The target is ABC-three component system middle component 7, from Streptococcaceae.

Target sequence: MKLPSKLISYNESIFPKALSIIELINNGTNKVIEVYIKSNMESTDFIDALCFLFAINKIQLNEDGVLKNVN

Starting nanobody (numbered sequentially along the chain): QVQLVESGGGLVQAGGSLRLSCAASGYTSSITAMGWFRQAPGKEREGVAAMSVSTGITLYADSVKGRFTISRDKGKNTVYLQMDSLKPEDTATYYCAAWELTSGGGFISHWGQGTQVTVSS

Predicted structure:
Amino acid sequence: MKLPSKLISYNESIFPKALSIIELINNGTNKVIEVYIKSNMESTDFIDALCFLFAINKIQLNEDGVLKNVN
Amino acid sequence: QVQLVESGGGLVQAGGSLRLSCAASGYTSSITAMGWFRQAPGKEREGVAAMSVSTGITLYADSVKGRFTISRDKGKNTVYLQMDSLKPEDTATYYCAAWELTSGGGFISHWGQGTQVTVSS
Repeated sequence: MKLPSKLISYNESIFPKALSIIELINNGTNKVIEVYIKSNMESTDFIDALCFLFAINKIQLNEDGVLKNVN
Repeated sequence: QVQLVESGGGLVQAGGSLRLSCAASGYTSSITAMGWFRQAPGKEREGVAAMSVSTGITLYADSVKGRFTISRDKGKNTVYLQMDSLKPEDTATYYCAAWELTSGGGFISHWGQGTQVTVSS
């Protein structure tokens, strides 16, 4: 799935939430379900941060539910 | 109390460059990230770039990738935004932000007063 490339406006804490997801992936937690659980985010916040990372082409998701930091 | 002071804004022709600076005072070890937002008149504030304090990992809005670079002066708690290949669409008030992790797992946002960037065509 390819998200829009336009700048997406989110709440004021979108950046630290998105960064925490990337840090989990870089530390070896890359199943999307496990990232969600370890993030301790509300589900809506997690989805917003994840969508932001897709929109800026920072992550990809494969068929096995594995997230990959691509930049 | 964390205080953020931006500088470096101004008027520049399209295709030009500016470098914004954000100096943080009252900085604590609980600050986990710093970054930049912008707001044009009549529009919502939008994220531009951010950097993790501990890891240096960066994020950019898609509209500024390849043109803007966030960086940090290690030890002085100053974050910079190098803005190259500026476009009229980049005209906005630019705000420095810093995020403090709370014991409850949320974030406290600290904001500067903003600096105006105007890009003429």

All structures and binding effects described here are predicted by computation, and none is measured in a laboratory.

Step 1. What happens with Phe107→Trp and Ser109→Tyr in the binder's CDR3 loop?

Prediction: The modelled interaction gets weaker, and the starting design remains the current lead. There, Phe107 rests against target Pro16 and Lys17, and Ser109 against target Glu12. The variant cannot be placed reliably on the target. The larger rings may crowd this patch, but neither mutation can be blamed alone.

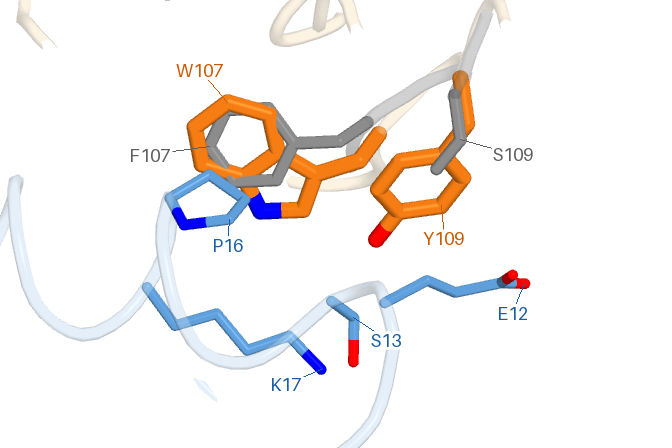
Phe107→Trp and Ser109→Tyr, with old side chains gray, new ones orange, and target Glu12, Ser13, Pro16 and Lys17 blue. Here and below, any dashes link polar atoms that lie close in one sampled model; only those that persist from model to model count as bonds in the text.

Step 2. How does the binder fare with Ala50→Thr and Thr55→Ile in CDR2?

Prediction: A large loss is predicted. In the current lead, Ala50 touches target Phe15, and Thr55 hydrogen-bonds to target Glu23. Threonine adds bulk at the first site, and isoleucine lacks the hydroxyl used at the second. Either could matter, though the variant's binding geometry is uncertain.

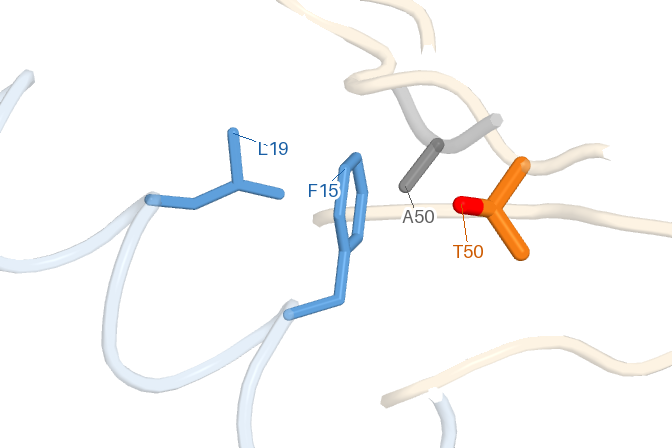
Ala50→Thr beside target Phe15 and Leu19.

Step 3. What about Thr58→Asn in CDR2 together with Trp99→Phe in CDR3?

Prediction: The modelled interaction gets much weaker. Thr58 only grazes target Lys58, whereas Trp99 lies against target Phe15 and Pro16 and hydrogen-bonds to the backbone of target Glu12. Phenylalanine's smaller ring cannot donate a hydrogen bond, making it a plausible cause, but the mutations come together and yield no dependable structure.

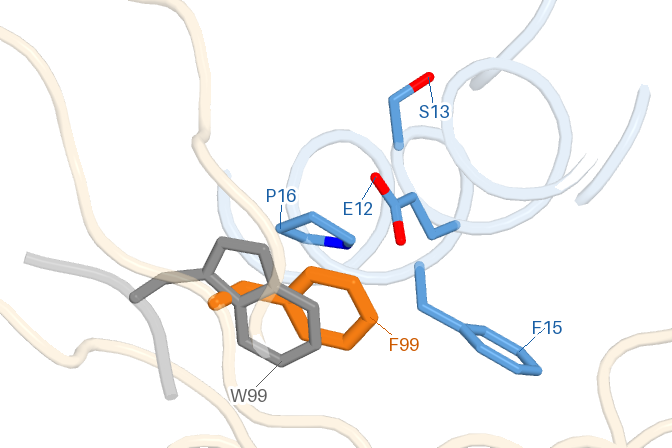
Trp99→Phe with target Glu12, Ser13, Phe15 and Pro16.

Step 4. What does Ala50→Tyr do on its own?

Prediction: It brings a large predicted loss. A methyl group touching target Phe15 becomes a bulky aromatic side chain, and no convincing arrangement of the complex emerges. There is probably too little room here for a second ring.

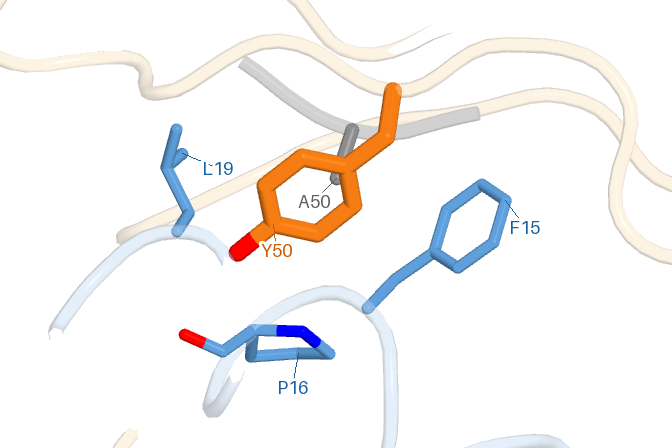
Ala50→Tyr near target Phe15, Pro16 and Leu19.

Step 5. And Ala50→Phe?

Prediction: The modelled interaction is weaker than the current lead's. Again the binder's placement is uncertain. Losses both with and without tyrosine's hydroxyl suggest that size is the difficulty beside target Phe15, so Ala50 stays.

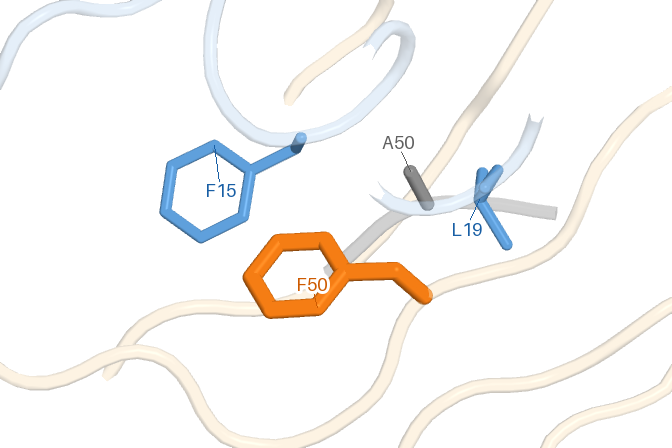
Ala50→Phe next to target Phe15 and Leu19.

Step 6. What follows from Ser109→Lys in CDR3?

Prediction: The result is a predicted loss. Ser109 touches target Glu12, so a positive charge might seem a natural partner. However, the variant has no trustworthy bound structure to show a salt bridge, and the cause of the loss remains open.

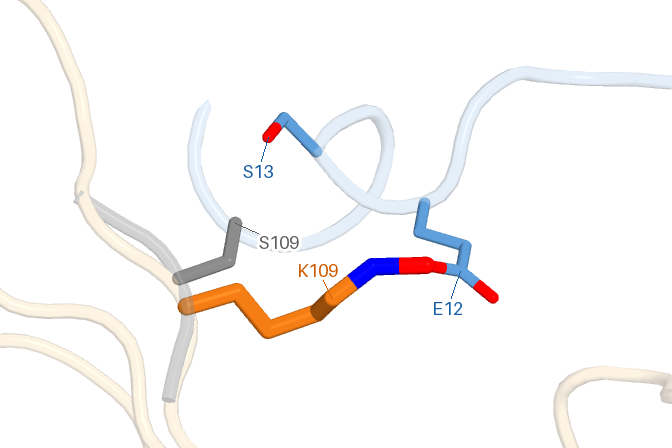
Ser109→Lys with target Glu12 and Ser13.

Step 7. How does Thr58→Ser in CDR2 compare?

Prediction: The modelled interaction is essentially unchanged, and the current lead stays. Serine keeps the hydroxyl and, like threonine, only brushes target Lys58, so the methyl group seems to contribute little. A hydrogen bond from binder Glu44 to target Ser9 disappears without evident cost.

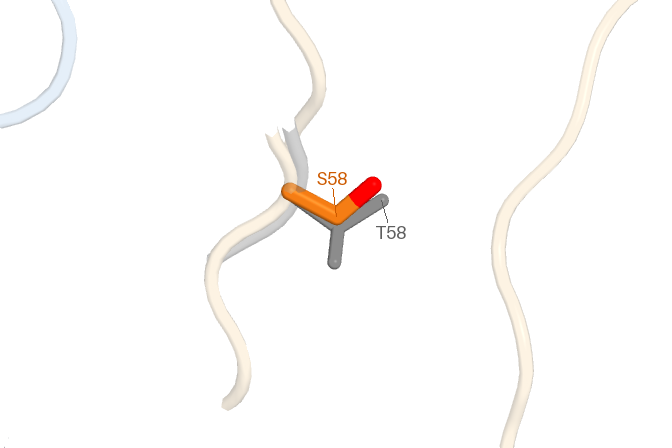
Thr58→Ser, with no target residue near enough to be drawn.

Step 8. What is the effect of Glu100→Pro in CDR3?

Prediction: The modelled interaction gets stronger, and this variant becomes the current lead. Neither residue keeps a steady contact with the target, but the binder shifts its position. Binder Gly47 gains a backbone hydrogen bond with target Tyr10, which binder Ala61 now touches too, and binder Ile57 reaches target Asn26. Meanwhile binder Phe37 and Trp99 leave target Phe15, and binder Glu44 loses its bond to target Ser9. Proline may act indirectly, by stiffening the loop or removing a charge.

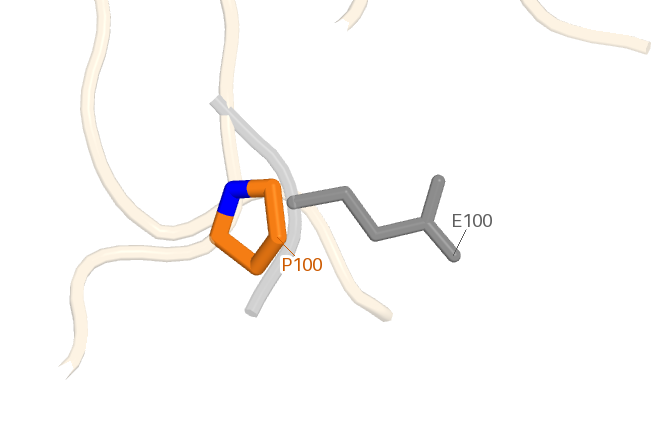
Glu100→Pro, with the old binder overlaid on the new pose and no target residue close enough to draw.

Step 9. With Pro100 in place, what does Leu59→Phe in CDR2 do?

Prediction: A large loss is predicted. Leu59 nestles among target Phe15, Ala18, Leu19 and Lys58, while the variant finds no reliable way to sit on the target. This mostly hydrophobic patch probably fits a branched side chain better than a wide, flat ring.

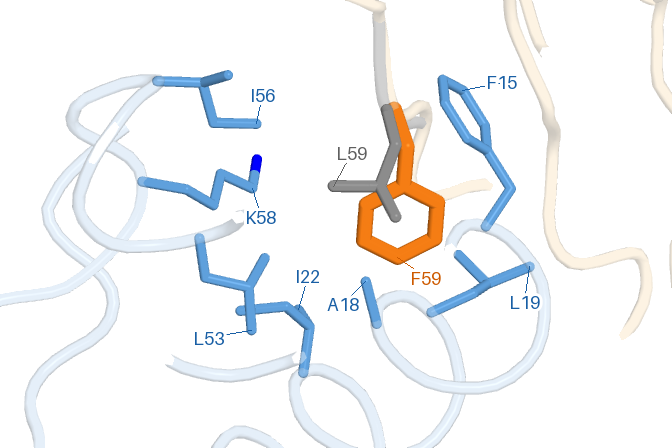
Leu59→Phe overlaid on the earlier design's pose, among target residues including Phe15, Ala18, Leu19 and Lys58.

Step 10. What happens with Ala33→Pro in CDR1?

Prediction: The modelled interaction weakens sharply. Ala33 makes only glancing contact with target Leu19, and the variant's placement is unresolved, so contacts do not explain the loss. Proline may distort the binder's own backbone here.

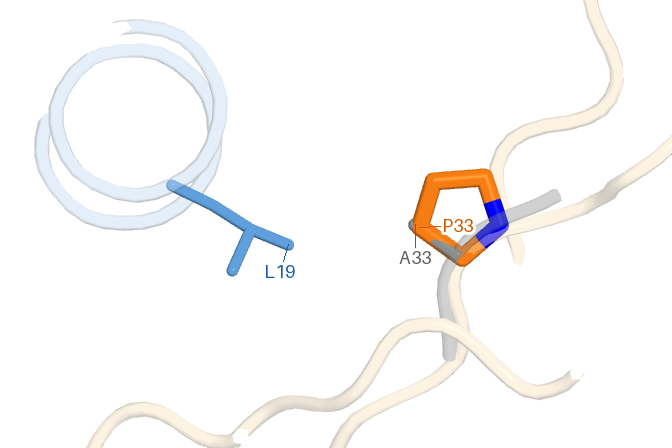
Ala33→Pro overlaid on the earlier design's pose, near target Leu19.

Step 11. How does the binder respond to Ser52→Asp in CDR2?

Prediction: Predicted binding holds about level, and the mutation is not kept. Serine touches target Leu19 and hydrogen-bonds to target Glu23. Aspartate lies against that glutamate, bringing two negative charges together. Some nearby packing is lost, but new contacts may compensate: binder Phe37 with target Phe15, and binder Leu59 with target Phe52.

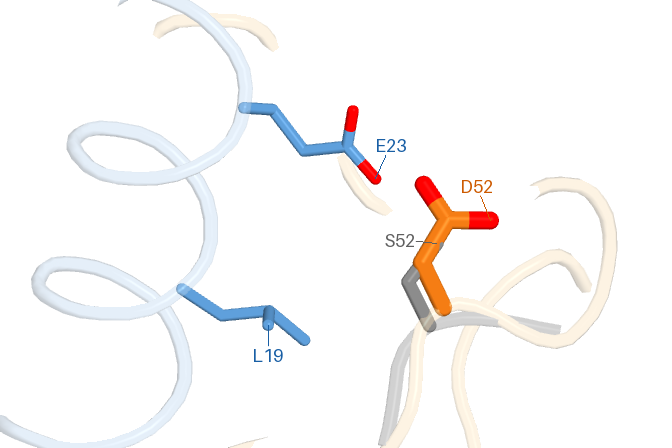
Ser52→Asp beside target Leu19 and Glu23.

Step 12. What about Ser54→His in the same loop?

Prediction: There is no appreciable predicted change, so the current lead stands. Serine scarcely reaches target Glu23 and histidine makes no lasting contact, as might be expected at the rim of an interface.

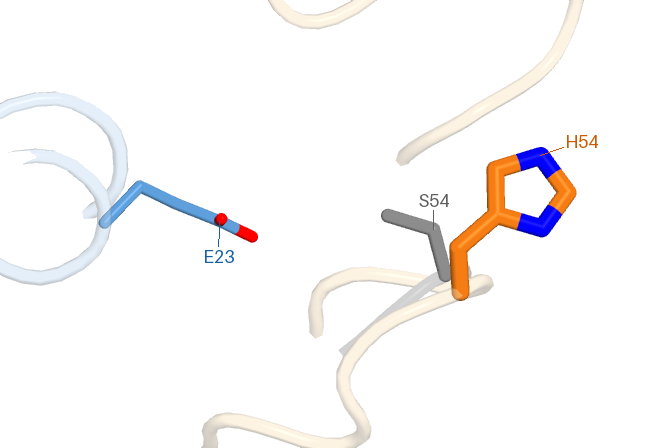
Ser54→His with target Glu23.

Step 13. What does Ser52→Lys do?

Prediction: The modelled interaction gets much weaker. Lysine keeps the contact with target Leu19 and replaces serine's hydrogen bond to target Glu23 with a salt bridge. But the binder moves: its Arg45 loses a salt bridge to target Glu12, its Phe37 leaves that same residue, and its Gly47 loses the bond to target Tyr10. Accommodating the long side chain seems to cost more than the new charge pair returns.

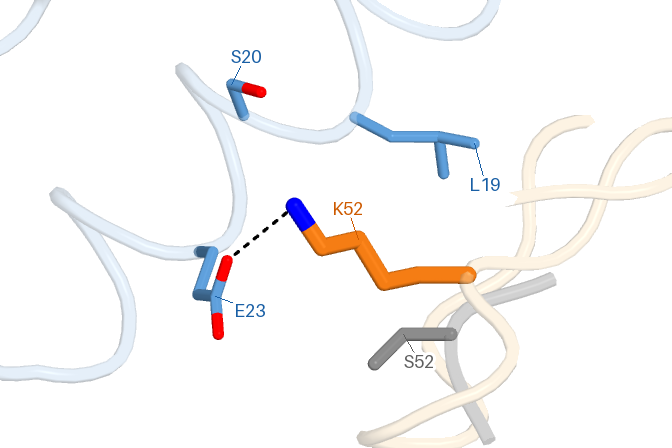
Ser52→Lys near target Leu19, Ser20 and Glu23.

Step 14. What comes of pairing Thr55→Gly in CDR2 with Gly106→Met in CDR3?

Prediction: The pair gives a predicted loss. Where Gly106 just skims target Pro16, methionine settles against target Lys17 and Met41. However, binder positions 55 and 52 both lose their hydrogen bonds to target Glu23, and binder Ser103 loses those to target Ser20 and Lys38. The added packing apparently falls short of replacing them, though the two mutations are not separated.

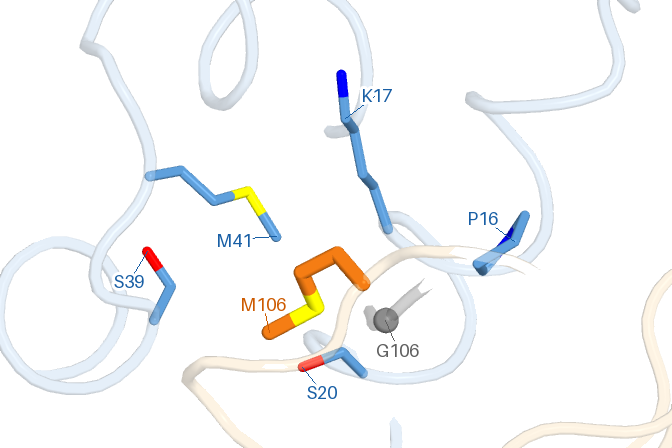
Gly106→Met with target Pro16, Lys17, Ser20, Ser39 and Met41.

Step 15. How do Leu59→Trp in CDR2 and Gly104→Asn in CDR3 fare?

Prediction: The modelled interaction is far weaker. In the current lead, Leu59 occupies the patch around target Phe15 and Leu19, and Gly104 shares a backbone hydrogen bond with target Ser39. The variant's contacts cannot be read with confidence. Step 9 casts suspicion on tryptophan's bulk, without clearing asparagine.

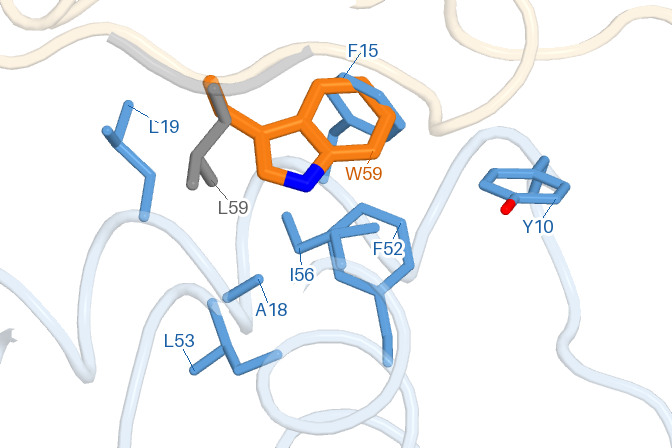
Leu59→Trp overlaid on the earlier design's pose, among target residues including Phe15, Ala18, Leu19 and Phe52.

Step 16. What happens with Gly104→Asp?

Prediction: A predicted gain makes this the current lead. The backbone hydrogen bond to target Ser39 persists, and binder Ser103 adds a bond to that residue's backbone. Binder Phe37 regains target Phe15 and binder Leu59 trades target Lys58 for Phe52, while binder Ile57 and Ala61 lose touch with target Leu19 and Tyr10, respectively. The aspartate side chain has no evident partner, so it may help by shaping the loop.

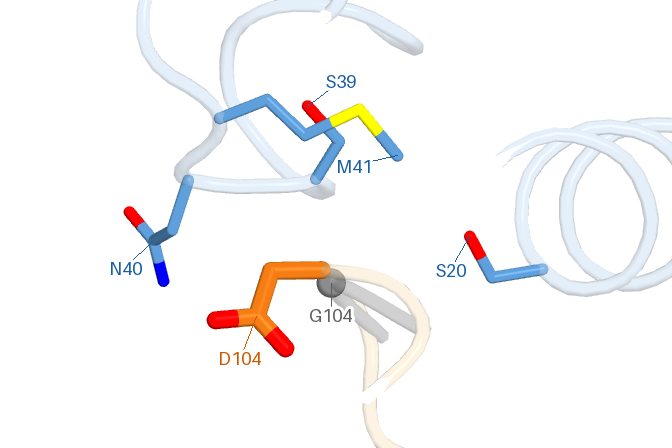
Gly104→Asp beside target Ser20, Ser39, Asn40 and Met41.

Step 17. What is the effect of Ser52→Ala with Ile57→Asn in CDR2?

Prediction: The modelled interaction gets stronger, and both mutations join the current lead. Ala52 gives up serine's hydrogen bond but still touches target Glu23. Asn57 retains isoleucine's packing against target Ile22 and Asn26 and adds hydrogen bonds to target Glu23 and Asn26. Binder Glu44 also gains one to target Asn11. An amide plausibly suits this partly polar helix face, although the credit belongs to the pair.

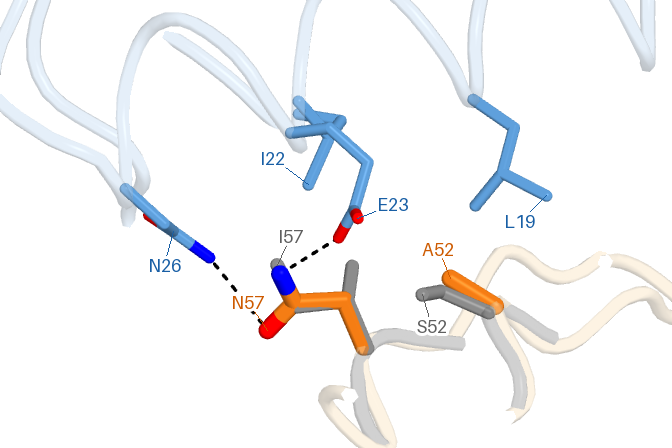
Ile57→Asn and Ser52→Ala with target Leu19, Ile22, Glu23 and Asn26.

Step 18. What does Asn57→Asp do?

Prediction: It causes a large predicted loss. Aspartate still touches target Ile22 and bonds to target Asn26, but the hydrogen bond to target Glu23 is gone. The binder shifts, its Thr55 also loses the bond to that glutamate, and its Glu44 and Arg45 lose their links to target Asn11 and Glu12. Replacing a hydrogen-bond donor with a negative charge beside a glutamate is the likely trigger.

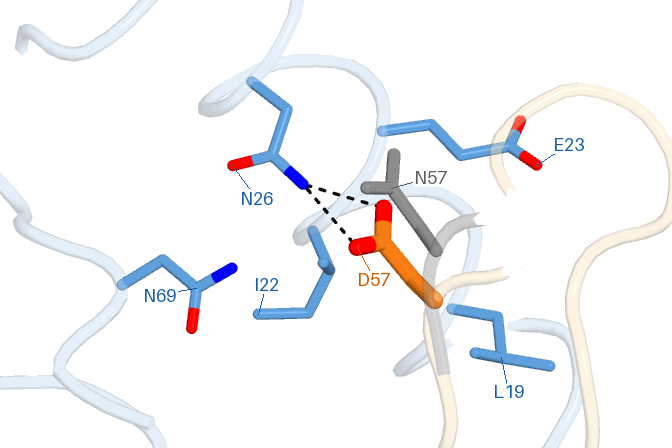
Asn57→Asp near target Leu19, Ile22, Glu23, Asn26 and Asn69.

Step 19. How does Leu59→Phe fare in the current lead?

Prediction: As in step 9, the modelled interaction gets much weaker. Leucine now sits against target Phe15, Ala18, Leu19 and Phe52, and phenylalanine again leaves the complex poorly defined. The repeat suggests that shape matters here as well as hydrophobicity.

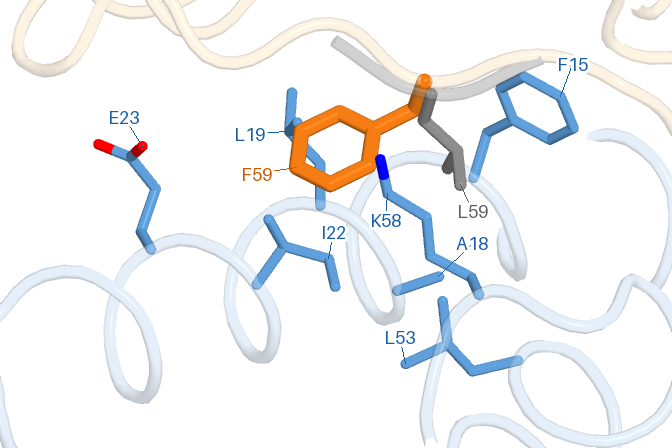
Leu59→Phe overlaid on the earlier design's pose, with target residues including Phe15, Ala18, Leu19 and Ile22.

The best design overall comes from step 17 and carries Ser52→Ala, Ile57→Asn, Glu100→Pro and Gly104→Asp. Its modelled interaction is much stronger than the starting design's, and its interface is predicted with moderate confidence.

Final sequence: QVQLVESGGGLVQAGGSLRLSCAASGYTSSITAMGWFRQAPGKEREGVAAMAVSTGNTLYADSVKGRFTISRDKGKNTVYLQMDSLKPEDTATYYCAAWPLTSDGGFISHWGQGTQVTVSS

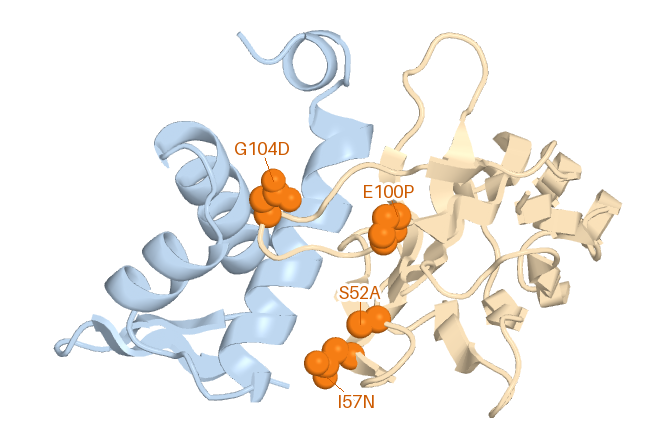
The whole final complex, with the target pale blue, the binder pale orange and the side chains that differ from the start as orange spheres.

The predictions favor compact hydrophobic side chains against target Phe15 and its neighbours: alanine at binder position 50 and leucine at 59. Around target Glu23 and Asn26, they favor neutral hydrogen-bond donors, binder Thr55 and Asn57, alongside a small residue at 52.

In CDR3, they favor Pro100 and Asp104, probably for their effect on the loop. That loop sets Trp99 against target Pro16, Leu101 against target Leu19, and Ser103 in hydrogen bonds with target Ser20, Lys38 and Ser39. From the binder's framework, Phe37 and Trp111 press against target Glu12, and Arg45 forms a salt bridge with it.

The predictions argue against aromatic rings at binder positions 50 and 59, aspartate at 57, lysine at 52 or 109, and proline at 33. Replacing binder Thr55, Trp99 or Phe107 also looks risky, though that evidence comes only from paired mutations.